# Shaping a minibinder against a CbrC family protein

The target is a CbrC family protein from Bacteroidota, and the sequence used may be just one domain of it. Its binding site consists mostly of loops, which present charged side chains, hydrophobic patches and exposed backbone.

Target sequence: MGQLFELISNQAVKNLDDGYTECHVCQKTGVDLYPYQGKVTLEDGTVDDGIYAVCYECLKTKPLVHTCDFLYMETIEKHLDSQSLTKVQKAEHKEILAKKYNQSPDIPLFLQRPDQPLCCKDITEFTGYPGNDEELYKISENNIYWEEGIKEKSKYYDFRKYGSPESLHEIASFECRHCGKKYFTFQFT

Starting binder, 93 residues: LFANPPRARRVRPVPVRSEPDDPDARLVGLLVEDYKDADGRPVVVELAQFPDGILRVVGARAAGSDRLVPAPELSQSERDVIIRIARKYLDSQ

Predicted structure:
């Protein structure tokens, strides 16, 4: 489990380096910024949906929601439905996981839809992108291909049929902190 | 192509002139009014949208230009931005 972010291993955390200079929520400069495409409900009840860069404090304290969080909530619900849980337990787990997801930055950046693997009623930890083609090959051969998200809904994201990544960011690796199973995801543009 | 990091607060659909290469897709053109090229012109992004909601980047151009920069000539960062803008807009419709 990461020290900064529960869902991101320490070695996989990377600050935003794409030209944003202030937190889009609090306008503070000179602080580490993290990628977060989302929206925040302001004190007057209006919604600011132009959030792309957020500081750590705002990730922890502000009512941020990822732009496409409802797509991932569907994946969470499906996973919990596959578990031996009562209706009350499913609702409790869903609320906990939704909060974990929405308090985590876009690391990794999912290219089409959020699809962080689920295991043991929990969200897996992102462990990094492959650093080179050799690491990509190791991940794609040795990690479990996550099939319960975008792959299930689209014929274009079946790595077993179409796996020819054009960049190292098309593959992301994950690990369940409970059982140690390792997963990978595949998305492209 | 892009001169500034996007906030993409002002996006609207625009016509596209070509037909998609894949018959399952429809072309979507989006004018990003607050995202500028090096000459200060708003950028139009063009995507193929498939029935399952998946997007593929086709290219980008300045508003008022018919010179499309095709997806293979865009950087990965540019394609990622285009997908994020389009996903945000289309999911809000």
């Amino acid at each position: 489990m990461g020290q900064l972010f529960e869902l991101i291993s320490n070695q996989a955390v990377k600050n935003l380096d794409d030209g944003y200079t202030e937190c889009h929520v609090c306008q503070k400069t000179g602080v580490d910024l993290y990628p977060y495409q989302g929206k925040v409900t302001l004190e007057d009840g209006t919604v600011d949906d132009g959030i792309y860069a957020v500081c750590y404090e705002c990730l922890k304290t502000k009512p941020l929601v990822h732009t496409c969080d409802f797509l991932y909530m569907e994946t969470i619900e499906k996973h919990l439905d596959s578990q031996s849980l009562t209706k009350v337990q499913k609702a409790e787990h869903k609320e906990i996981l939704a909060k974990k997801y929405n308090q985590s930055p876009d690391i990794p950046l999912f290219l089409q839809r959020p699809d962080q693997p689920l295991c043991c009623k929990d969200i897996t930890e992102f462990t990094g992108y492959p650093g080179n083609d050799e690491e990509l090959y190791k991940i794609s051969e040795n990690n479990i291909y996550w099939e319960e998200g975008i792959k299930e809904k689209s014929k274009y994201y079946d790595f077993r049929k179409y796996g020819s990544p054009e960049s190292l960011h098309e593959i992301a690796s994950f690990e369940c902190r409970h059982c140690g199973k390792k997963y990978f995801t595949f998305q492209f543009t | 192509l892009f001169a500034n990091p996007p906030r993409a607060r002002r996006v609207r659909p625009v016509p596209v002139r070509s037909e998609p290469d894949d018959p399952d897709a429809r072309l979507v053109g989006l004018l990003v009014e607050d995202y500028k090229d090096a000459d200060g012109r708003p950028v139009v992004v063009e995507l193929a949208q498939f029935p399952d909601g998946i997007l593929r980047v086709v290219g980008a151009r300045a508003a008022g230009s018919d010179r499309l920069v095709p997806a293979p000539e865009l950087s990965q960062s540019e394609r990622d931005v285009i997908i994020r803008i389009a996903r945000k807009y289309l999911d809000s419709q």

Every structure and outcome here comes from computational prediction, and no binding has been tested experimentally.

The binder meets the target mainly through an N-terminal loop, its fourth strand and its first helix. Each design is made from, and compared with, the best so far, called the parent.

## Design 1: Q to E at position 76

Predicted affinity decreases with this substitution. In the parent, helix residue Q76 only grazes target S167 and T189, and the variant cannot be placed reliably on the target. Target E166 and E170 lie nearby, so the new negative charge may be repelled. The parent stays.

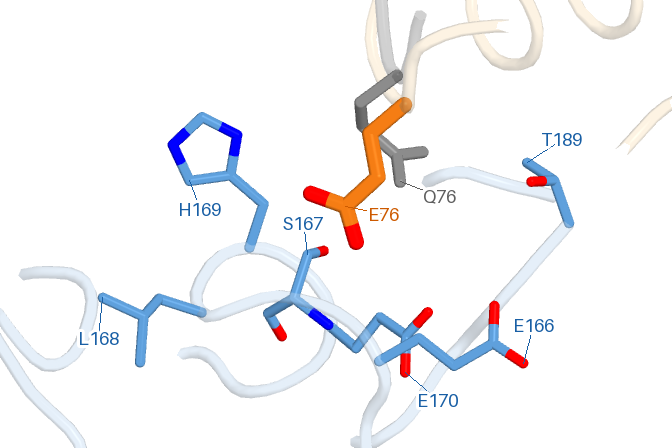
Q to E at position 76, overlaid on the parent's pose near target E166, S167, E170 and T189, with the old side chain gray, the new one orange and target residues blue. In every panel, a dashed line is a polar contact in that particular model; the text counts only contacts that most of the models share.

## Design 2: R to M at position 79

This design comes out far behind in the prediction and is dropped. Helix residue R79 makes only slight contact with target T189, yet with methionine no dependable binding arrangement emerges. That contact hardly explains the loss, though a positive charge may help beside the target's C-terminal residue.

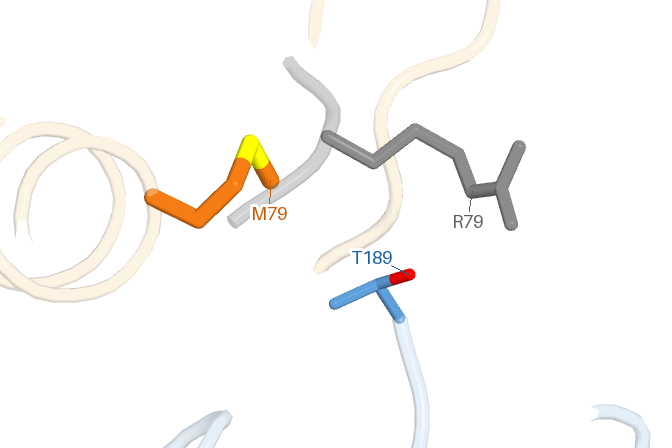
R to M at position 79, overlaid on the parent's pose beside target T189.

## Design 3: V to N at position 57

Predicted affinity decreases sharply, so valine stays. V57, in the fourth strand, brushes target T189, while the variant's placement is uncertain. Valine suits β-strands much better than asparagine does, so the cost may lie in the binder's own structure.

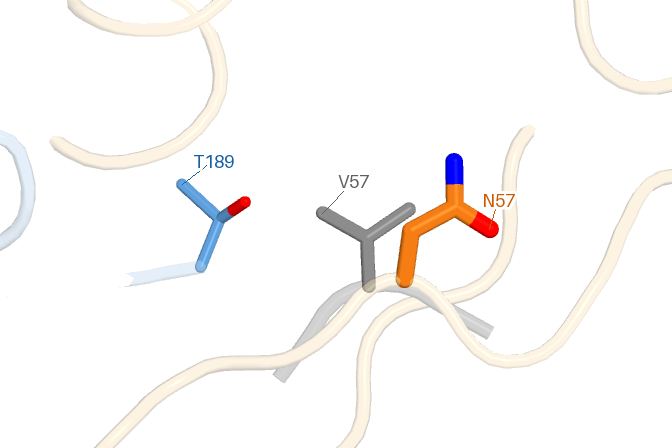
V to N at position 57, overlaid on the parent's pose beside target T189.

## Design 4: A to Y at position 8

Predicted affinity is essentially unchanged. Loop residue A8 scarcely reaches target Y52, whereas tyrosine rests against it. Binder K88 also meets Y52, and R79 gains a hydrogen bond to target T189. However, K88 loses its salt bridge with target D49, and D80 leaves target L109. Gains and losses appear to cancel, and the parent is kept.

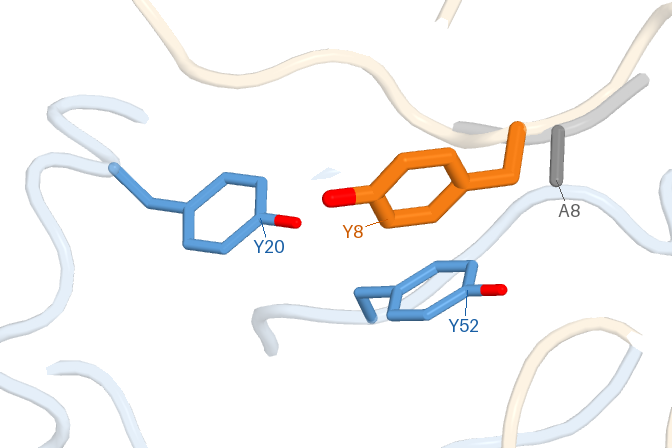
A to Y at position 8, with target Y20 and Y52.

## Design 5: P to F at position 72

The variant comes out ahead in the prediction and becomes the parent. Neither proline nor phenylalanine at this loop position touches the target consistently. The new contacts arise in the following helix, where D80 and I83 meet target L111 and I85 meets target Y52. The effect seems indirect: replacing a rigid proline may let the helix settle against the target.

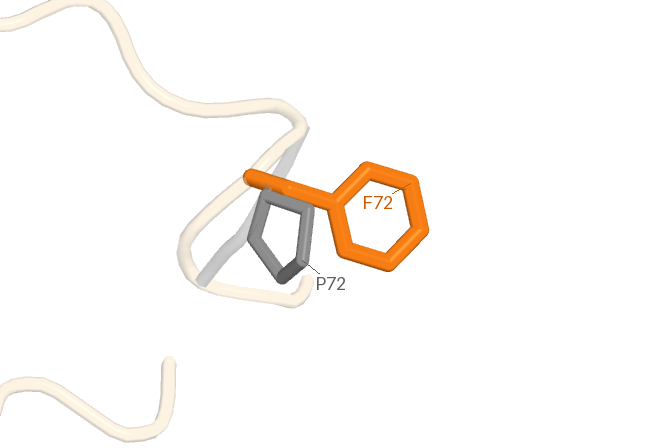
P to F at position 72, with no target residue close enough to draw.

## Design 6: A to S at position 8, R to Q at position 56, I to V at position 83

Together, these substitutions decrease predicted affinity, and none is kept. Serine, like alanine, only skims target Y52. Strand residue R56 lies against target F188 and T189 and hydrogen-bonds to the T189 backbone, but glutamine retains just a faint touch on T189. In the helix, valine keeps the contact of I83 with T189 and loses target L111.

Binder Q76 and D80 gain hydrogen bonds, while D24 and F50 lose their hold around target Y156. The shorter side chains plausibly fit less closely, but no single substitution can be blamed.

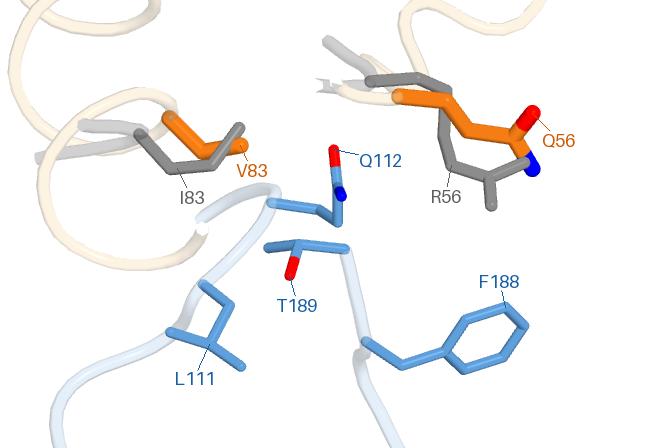
I to V at position 83 and R to Q at position 56, with target L111, Q112, F188 and T189.

## Design 7: R to M at position 9

A large decrease in predicted affinity follows. Loop residue R9 forms a salt bridge with target D48, which uncharged methionine cannot supply, and the variant has no well-defined position on the target. The bridge probably anchors the loop, and R9 is retained.

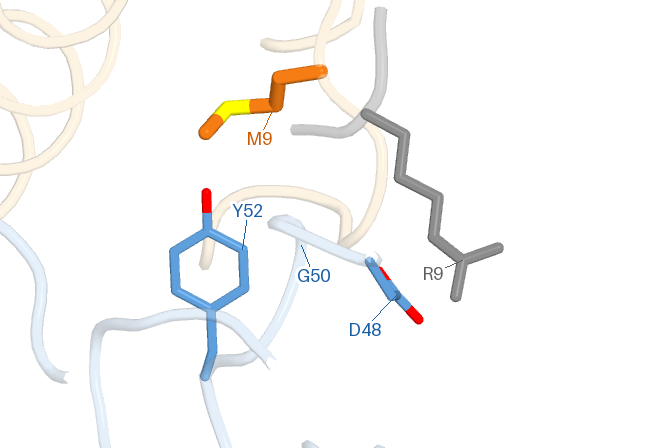
R to M at position 9, with target D48, G50 and Y52.

## Design 8: R to K at position 9, R to F at position 79, I to M at position 85

The combination falls far behind in the prediction and is discarded. In the parent, R9 pairs with target D48, R79 pairs with target E166 and touches T189, and I85 rests on target Y52. The variant yields no trustworthy complex. Losing R79 could account for this, as in design 2, so whether lysine can serve at position 9 remains open.

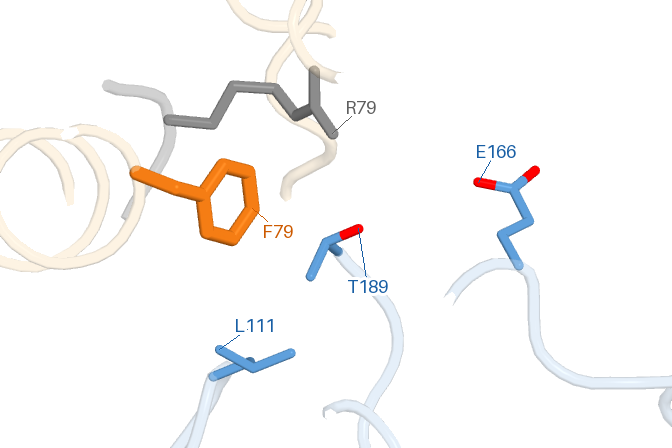
R to F at position 79, with target L111, E166 and T189.

## Design 9: K to D at position 88

Here predicted affinity decreases, and lysine stays. Helix residue K88 lies along target D49 and Y52 and hydrogen-bonds to the D49 backbone. Aspartate makes a hydrogen bond to Y52 but loses D49. A short, negative side chain probably suits this acidic loop poorly.

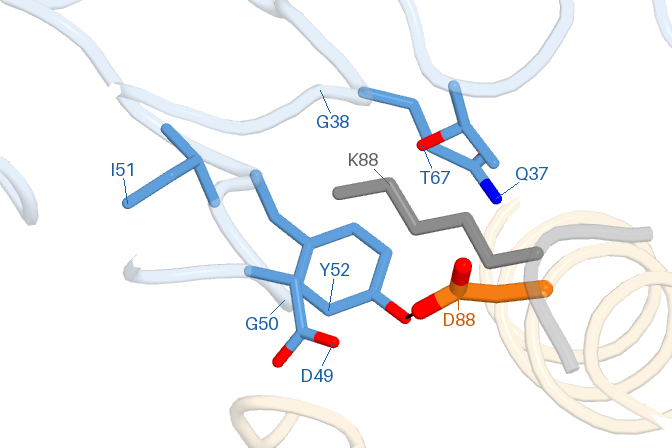
K to D at position 88, with target residues including D49, G50 and Y52.

## Design 10: P to R at position 6

Arginine comes out behind proline in the prediction and is not adopted. The backbone of P6 hydrogen-bonds to target Y20, whereas R6 only brushes target Y20, H24 and Y52. Elsewhere, binder R56 loses its bond to the T189 backbone, R84 its salt bridge with target D18, and I85 its contact with Y52. Proline may hold this loop in a useful shape.

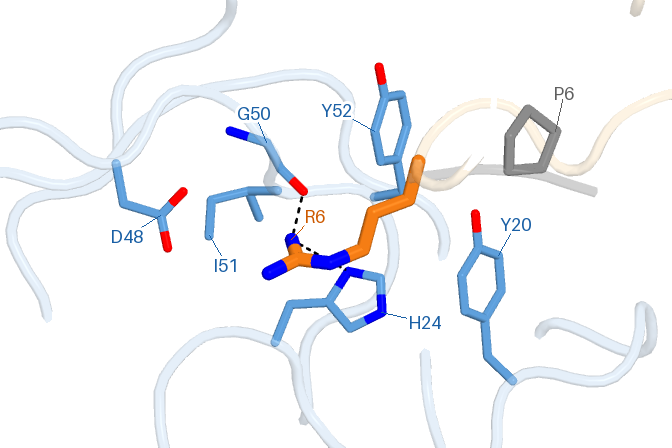
P to R at position 6, with target residues including Y20, H24 and Y52.

## Design 11: F to P at position 50

Predicted affinity decreases greatly, leaving the parent in place. F50, in the third strand, lies against target Y156, and the variant cannot be positioned with confidence. Besides removing the ring, proline lacks the backbone NH used in strand pairing, so it may disrupt the binder's sheet.

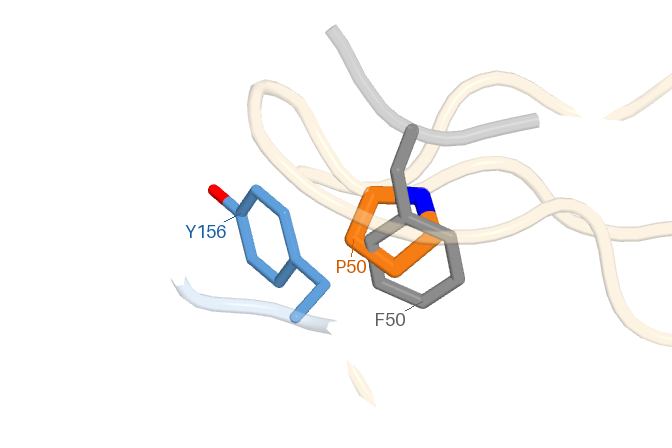
F to P at position 50, overlaid on the parent's pose beside target Y156.

## Design 12: D to M at position 80

The design comes out level with the parent in the prediction. Helix residue D80 touches target L111 and H169 and hydrogen-bonds to H169. Methionine keeps the packing without the bond, while binder D24 loses target K155 and I54 loses target Q112. A negative charge seems dispensable here, but with no gain, the parent stays.

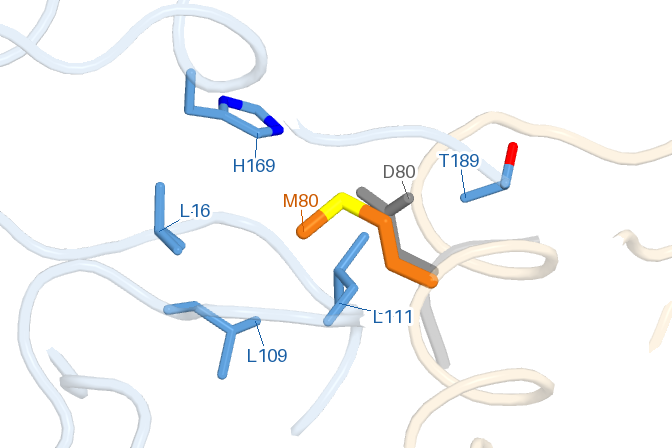
D to M at position 80, with target residues including L109, L111 and H169.

## Design 13: P to K at position 5, L to N at position 55, D to R at position 80

Predicted affinity increases greatly, making this the new parent. Loop residue P5 sits against target G19 and Y20, while lysine contacts Y20 and D18 and hydrogen-bonds to the D18 backbone. Strand residue N55 preserves leucine's backbone hydrogen bond to target Q112. R80 trades target L111 and H169 for L109 and a salt bridge with D18.

Binder R56 gains a salt bridge with target E170, and I83 and R87 meet target L109 and L111, respectively. The contacts of binder D24 and F50 around target Y156 disappear. Added positive charge may suit this acidic surface, but this design alone cannot apportion the credit.

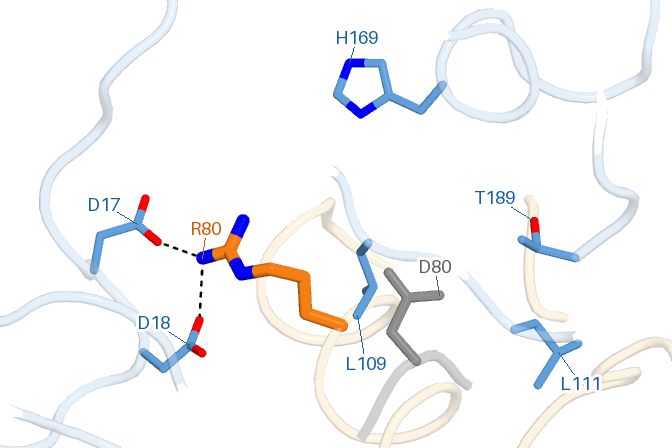
D to R at position 80, with target residues including D17, D18 and L109.

## Design 14: P to G at position 6, A to R at position 8, R to E at position 79

In the prediction, this set lands far behind the parent and is set aside. Binder P6 and A8 lightly touch target Y20 and Y52, and R79 hydrogen-bonds to target T189. The variant finds no convincing placement. Glycine may loosen the loop, and glutamate reverses the charge at position 79, but their effects cannot be separated from each other or from that of R8.

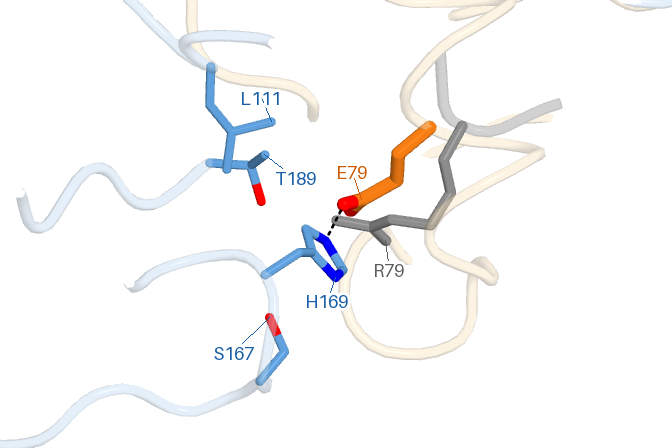
R to E at position 79, with target L111, S167, H169 and T189.

## Design 15: R to D at position 80

Restoring aspartate increases predicted affinity, and the substitution is kept. D80 retains the contact with target L109 but gives up arginine's salt bridge with D18. Binder K5 and R84 also lose bonds to D18. In exchange, K5 forms a salt bridge with target D17, S77 hydrogen-bonds to D17, and F72 meets target E166.

Arginine may have held the target's acidic loop in a less favorable arrangement. The result also points to K5, N55 or both as the source of the predicted gain in design 13.

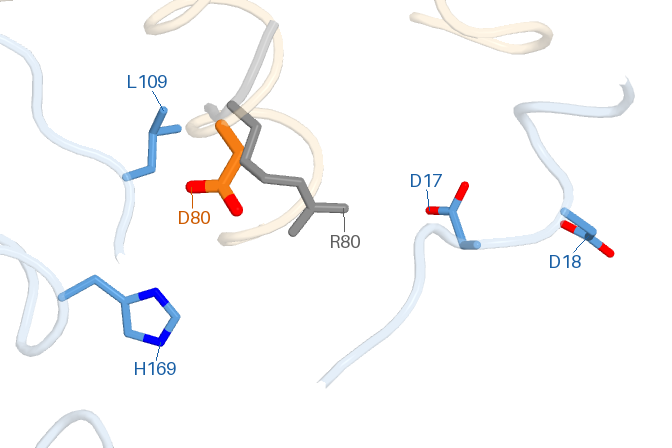
R to D at position 80, with target D17, D18, L109 and H169.

## The resulting binder

Design 15 is the best overall, far ahead of the start in predicted affinity and with a confidently modelled interface. It carries P to K at position 5, L to N at position 55 and P to F at position 72.

Final sequence: LFANKPRARRVRPVPVRSEPDDPDARLVGLLVEDYKDADGRPVVVELAQFPDGINRVVGARAAGSDRLVPAFELSQSERDVIIRIARKYLDSQ

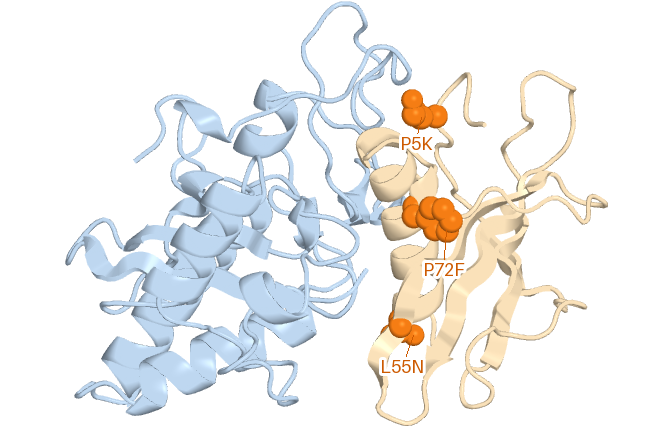
The final complex, with the target pale blue, the binder pale orange and side chains that differ from the start as orange spheres.

## What the target wants

The predictions favor long, positive binder side chains facing the target's acidic residues: K5 at D17, R7 and R9 at D48, K88 at D49, R56 at E166 and E170, and R79 at E166. Single substitutions support this most directly at positions 9, 79 and 88.

Around these charges, the modelled interface uses hydrophobic I83 against target L109 and L111, and I54 against target F188. Polar N55 and R87 hydrogen-bond to target Q112, and neutral Q76 to target S167 and H169. Phenylalanine is favored over proline at position 72, while P6 and V57 are worth keeping, perhaps for backbone shape.

The predictions disfavor acidic residues at positions 76 and 88, removal of R9 or R79, and proline at strand position 50. Positive charge also needs the right location: at position 80, aspartate is favored over arginine even though arginine forms a salt bridge.